User: Which surface does this nanobody cover on its target, the FDX-ACB domain of the phenylalanine--tRNA ligase beta subunit from Prochlorococcus marinus subsp. pastoris?

Target: PTVPKMERDINFIFNKKYLVSEIISQIKKSGTKLLENVNLIDVYDDDSFGKEFISYTFRLSYRDSEKTLLDSDIGYLHDSVVEIIEKKFSTKLR

Starting nanobody: QGQLVESGGGLVQPGGSLRLSCADAGSTLGYAITGWYRQAPGKERELVARIDFSGDTGYADFVKGRFTISRDNAKSTLYLQMNSLKPEDTAMYYCAKLENTESARPKTYWGQGTRVTVSA

The predicted pose of the binder on its target:
Amino acid sequence: PTVPKMERDINFIFNKKYLVSEIISQIKKSGTKLLENVNLIDVYDDDSFGKEFISYTFRLSYRDSEKTLLDSDIGYLHDSVVEIIEKKFSTKLR
Amino acid sequence: QGQLVESGGGLVQPGGSLRLSCADAGSTLGYAITGWYRQAPGKERELVARIDFSGDTGYADFVKGRFTISRDNAKSTLYLQMNSLKPEDTAMYYCAKLENTESARPKTYWGQGTRVTVSA
Repeated sequence: PTVPKMERDINFIFNKKYLVSEIISQIKKSGTKLLENVNLIDVYDDDSFGKEFISYTFRLSYRDSEKTLLDSDIGYLHDSVVEIIEKKFSTKLR
Repeated sequence: QGQLVESGGGLVQPGGSLRLSCADAGSTLGYAITGWYRQAPGKERELVARIDFSGDTGYADFVKGRFTISRDNAKSTLYLQMNSLKPEDTAMYYCAKLENTESARPKTYWGQGTRVTVSA
């Protein structure tokens, strides 16, 4: 039997100068061993505020092979991942 | 649409100045890419200036050097200082912000607009 995973989607506007691979790498680094997988699941290229911006949505899968995670188990970690992405890539979640 | 309210438009002579203001009742300007658009009769809405999350500014080629965008996050107000106004600057001017969401595509909010008329 497999321990279930916990998924969180994050969406941010990014400057296009940042490569998707750079963003994924930073998310993986920030997520510790609990972060099993990061997938780019949506790209939205709306240039209404300039051609240099793009929206990416990433799906983060958290899992501990030995226990079923609760929201409380990953809340702080996930918030810190979001915070690091905001600072590293000059974007902000409200 | 009820979160952004523009003011400061009016009638001005060529060469004159106006300062547009945009108040954000949602108090989220610092968490958004923000900007000014304009739309003249019979034309498409066009970006005039924008300011990103870091405070970096960008301007359309037609307004560079004459207009200055600024943002006061403490007052939740976006400004457009317009100098050396020309008749071709006549348009409705709209404030807009583009916000990240938690798990979905970003959302754009628009103000109702303020009219600027530059007339000899």

Model: It covers a strand face carrying target Asn11, Ile13, Asp42, Tyr44 and Phe53, the helical Ser48 and Phe49, and loops containing Glu52 and Ser90 to Arg94. Numbering is sequential along each chain, without an antibody scheme. All structures and binding effects here are computed, not measured.

User: What does A96M/S103H/R105I do?

Model: It is predicted to diminish binding greatly. In the starting CDR3, Ala96 rests on target Phe49, Ser103 grazes target Asp9 and Asn11, and Arg105 pairs with target Asp42 while lying against Tyr44. The variant has no reliable pose, so the loss of that salt bridge is only one plausible cause. The start remains the parent.

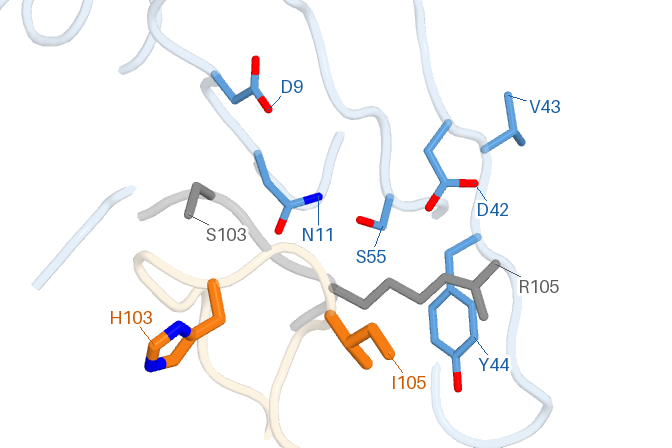
R105I and S103H near target Asp9, Asn11, Asp42 and Tyr44, with old side chains gray, new ones orange and target residues blue. Here and below, any dashes link polar atoms that lie close in one sampled model; the text counts only contacts that most of the models share.

User: And G30E/A104T/P106T?

Model: This is a poorer predicted binder and is dropped. Gly30 in CDR1 and Ala104 in CDR3 only skim the target, whereas binder Pro106 sits against target Ile13, Tyr44 and Ser55. Losing the proline's rigid, nonpolar ring may be the cost, though the variant cannot be placed confidently.

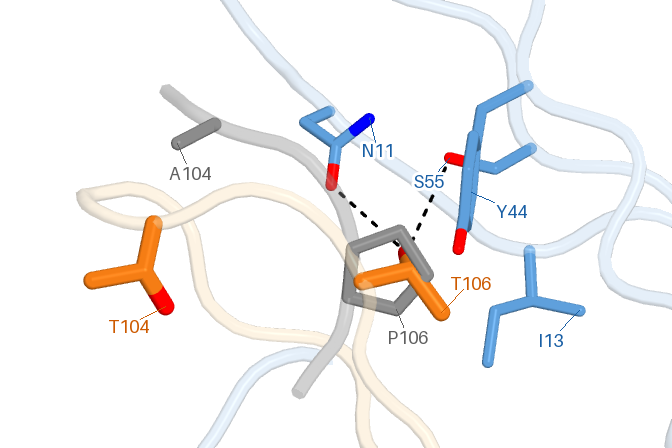
P106T and A104T beside target Asn11, Ile13, Tyr44 and Ser55.

User: How about G58K/T101L/A104G?

Model: It is predicted to boost binding and becomes the parent. Lys58 in CDR2 just reaches the oppositely charged target Glu52, where glycine makes no lasting contact. In CDR3, Leu101 still brushes target Asn11 and Leu93, and Gly104 brushes Asn11. Binder Ser54 also gains a hydrogen bond to target Ser90. No single mutation can take the credit.

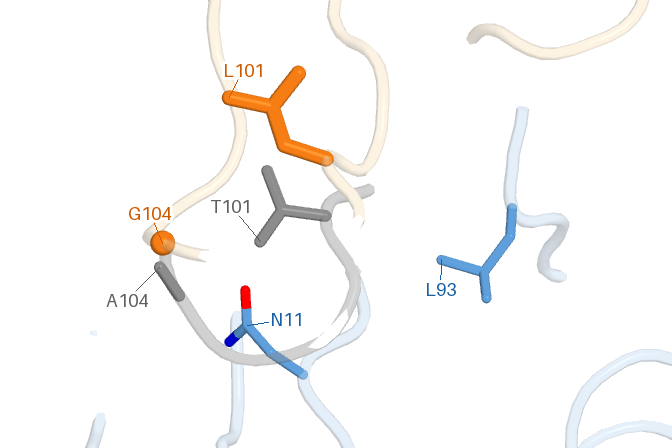
T101L and A104G near target Asn11 and Leu93.

User: What happens with G30S/A96M/E99Q?

Model: The calculation favors it, and all three mutations carry forward. Binder Ser30 still grazes target Lys92, Met96 shifts a light contact from target Phe49 to Ser48, and Gln99 gives up glutamate's salt bridge to target Arg94. Binder Lys58 settles against target Glu52, but binder Thr28 and Asn100 lose some packing. The contacts do not clearly explain the gain.

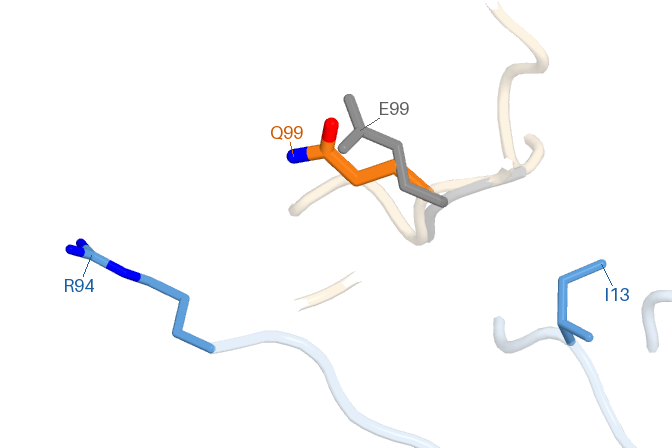
E99Q with target Ile13 and Arg94.

User: What about S30G alone?

Model: Predicted binding is essentially unchanged, so the parent keeps Ser30. Gly30 gains a backbone hydrogen bond to target Lys92, while binder Lys58 loses its packing against target Glu52. The serine therefore seems unnecessary for the preceding gain.

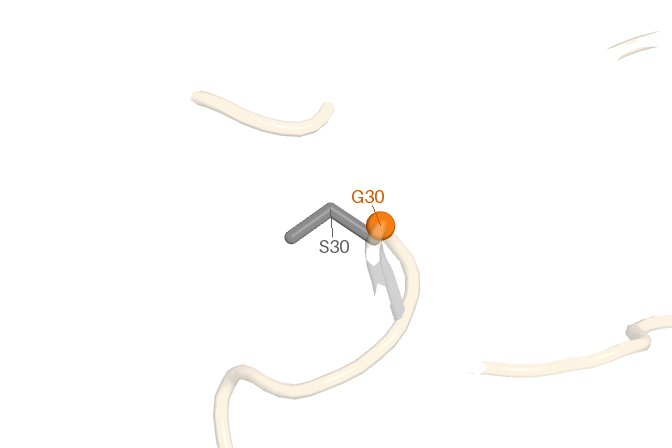
S30G, with no target residue close enough to draw.

User: And S30G/K58G/E102P?

Model: That combination is computed to be unfavorable and is set aside. Gly30 again bonds to target Lys92, but Gly58 loses the salt bridge and packing with target Glu52, and CDR3 Pro102 only skims target Leu93, where glutamate packs. Binder Asp52 also comes near target Glu52, suggesting repulsion with no lysine to offset it.

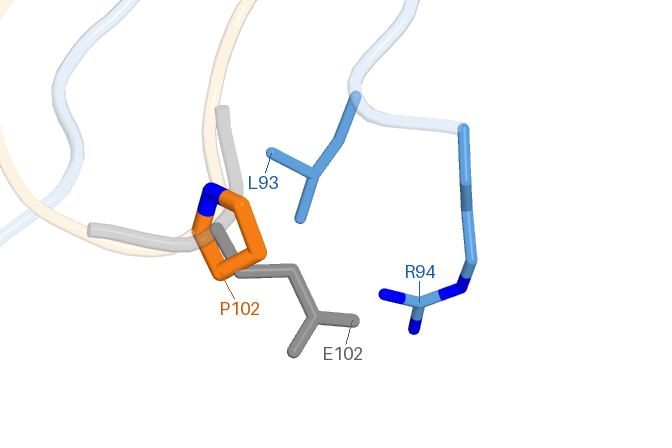
E102P beside target Leu93 and Arg94.

User: How does A32G/K58G/E102P fare?

Model: It is computed to be about neutral, and the parent stays. The same contacts with target Glu52 and Leu93 are lost or weakened, and CDR1 position 32 stays off the target. However, framework Tyr37 now packs against target Ser48 and hydrogen-bonds to the backbones of Ser48 and Gly50, which may compensate.

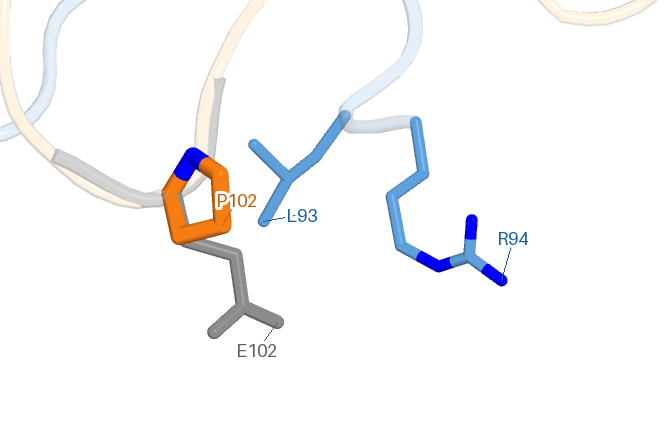
E102P in this variant, with target Leu93 and Arg94.

User: What does L98R do?

Model: It is strongly disfavored by the calculation and is not kept. Leu98 in CDR3 nestles against target Ile13 and Phe49, while the arginine variant has no dependable pose. This greasy patch probably cannot accommodate a longer, charged side chain that is costly to remove from water.

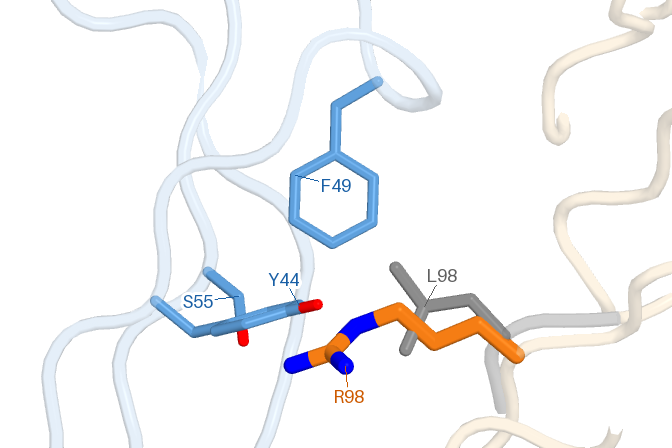
L98R near target Tyr44, Phe49 and Ser55, with the old binder laid onto the new pose.

User: And A32S?

Model: This is a slightly better predicted binder and becomes the parent. Neither residue at binder position 32 holds a target contact, so the interface offers no explanation. The hydroxyl might influence the shape of CDR1.

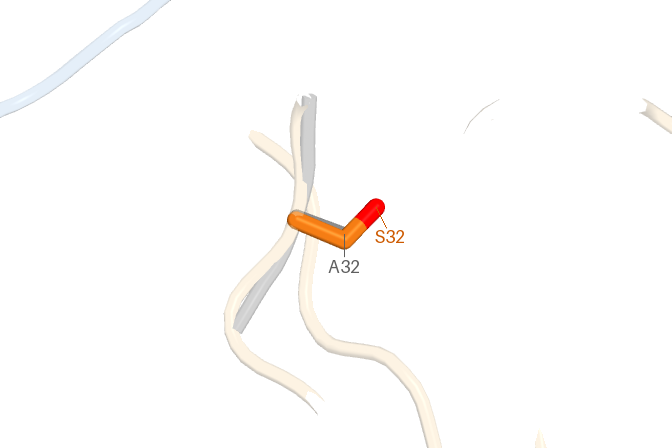
A32S, with no target residue within drawing range.

User: What about I33F/S54A/P106R?

Model: It is predicted to diminish binding sharply, so the parent stands. Ile33 in CDR1 leans on target Phe53, Ser54 in CDR2 grazes target Ser90, and binder Pro106 covers target Ile13 and Ser55. No trustworthy pose emerges for their replacements. Both variants that replace Pro106 fare poorly, hinting that its ring matters, although neither isolates it.

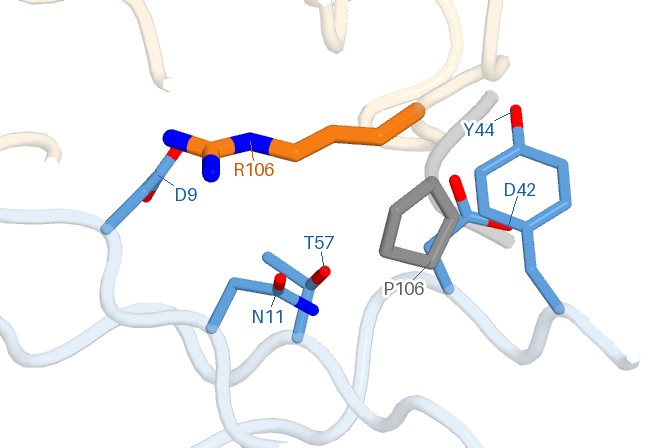
P106R near target Asp9, Asn11, Asp42 and Tyr44, with the old binder superimposed on the new pose.

User: How does I33L/F53Q/N100Q compare?

Model: It is a far poorer predicted binder and is discarded. Besides altering Ile33, it removes the binder's own Phe53, whose ring in CDR2 lies against target Ile13 and Ser90 to Lys92. It also lengthens CDR3 Asn100, which hydrogen-bonds to target Thr91 and the backbones of Ile13 and Lys92. The new pose is uncertain, but glutamine plausibly reproduces neither the aromatic surface nor that bonding geometry.

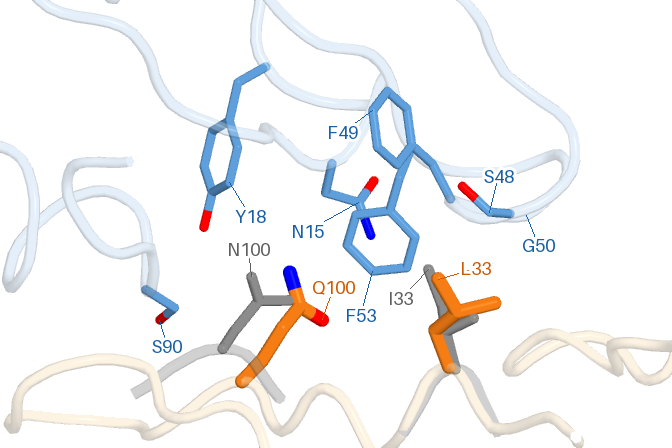
N100Q and I33L near target Phe49, Phe53 and Ser90, with the old binder laid onto the new pose.

User: And S32A/I33L/T34V?

Model: The calculation disfavors it, leaving the parent in place. In CDR1, Leu33 still meets target Phe53, and positions 32 and 34 stay off the target. Binder Phe53, however, loses its packing against target Ser90 and Lys92. CDR1 may help position that ring, and undoing A32S may add a small cost.

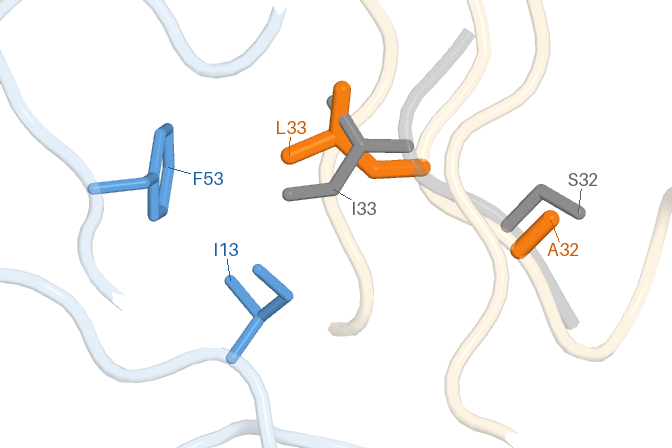
I33L and S32A with target Ile13 and Phe53.

User: What happens with S54T/G104L/R105T?

Model: It is computed to be highly unfavorable and is not adopted. Binder Ser54 and Gly104 only brush the target, but Arg105 pairs with target Asp42, lies against Tyr44 and bonds through its backbone to Asn11. Threonine lacks arginine's reach and charge. As with the earlier Arg105 replacement, there is no reliable pose, and the accompanying mutations could contribute.

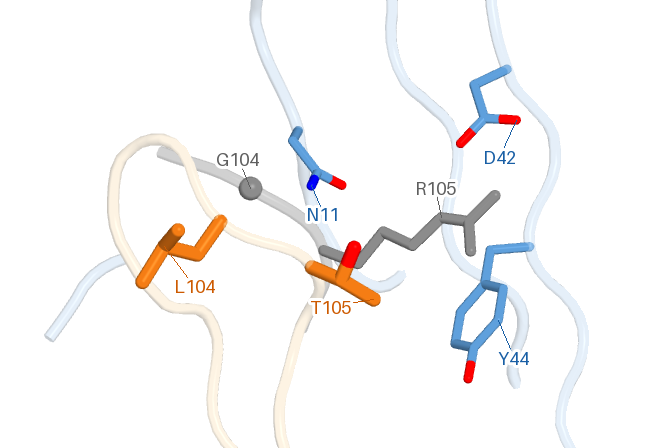
R105T and G104L beside target Asn11, Asp42 and Tyr44.

User: What does S30E do?

Model: It leaves predicted binding about level, so Ser30 stays. Binder Glu30 makes a backbone hydrogen bond to target Lys92, with no salt bridge. Binder Thr28 gains packing against target Arg94, while binder Glu102 loses its packing against target Leu93. Position 30 appears tolerant.

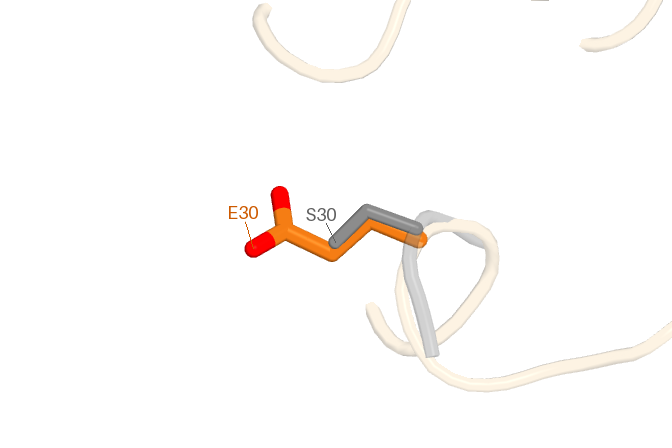
S30E, with no target residue near enough to show.

User: Which design is best overall?

Model: The one carrying G30S/A32S/G58K/A96M/E99Q/T101L/A104G. It is a far better predicted binder than the start, with moderate confidence in its modelled interface.

Final nanobody: QGQLVESGGGLVQPGGSLRLSCADAGSTLSYSITGWYRQAPGKERELVARIDFSGDTKYADFVKGRFTISRDNAKSTLYLQMNSLKPEDTAMYYCMKLQNLESGRPKTYWGQGTRVTVSA

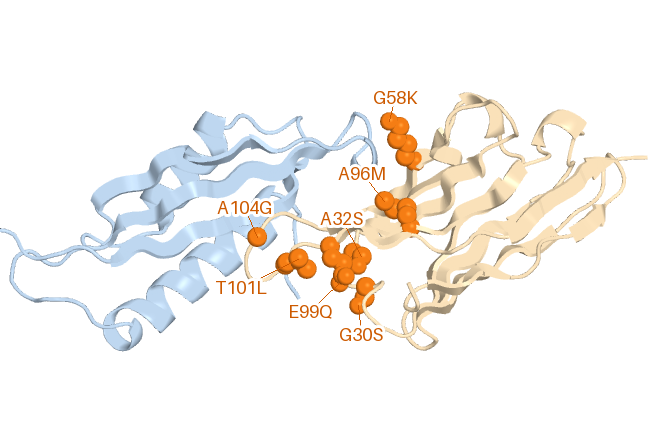
The final complex, with the target pale blue, the binder pale orange and side chains that differ from the start as orange spheres.

User: What does this target want from a binder?

Model: The predictions favor nonpolar cover over target Ile13, Phe49 and Phe53, supplied by the binder's aliphatic Ile33 and Leu98, aromatic Phe53 and compact Pro106. Around that core, they favor a short amide at binder position 100 for hydrogen bonds to the target backbone, and arginine at 105 facing target Asp42 and Tyr44. Of these, only Leu98 is tested alone; the others are inferred from contacts and combined mutations.

The predicted gains come from mutations around these anchors, and binder position 30 accepts glycine, serine or glutamate. The calculations argue against putting arginine in place of Leu98, and against combinations that reshape the nonpolar core or replace Asn100 or Arg105.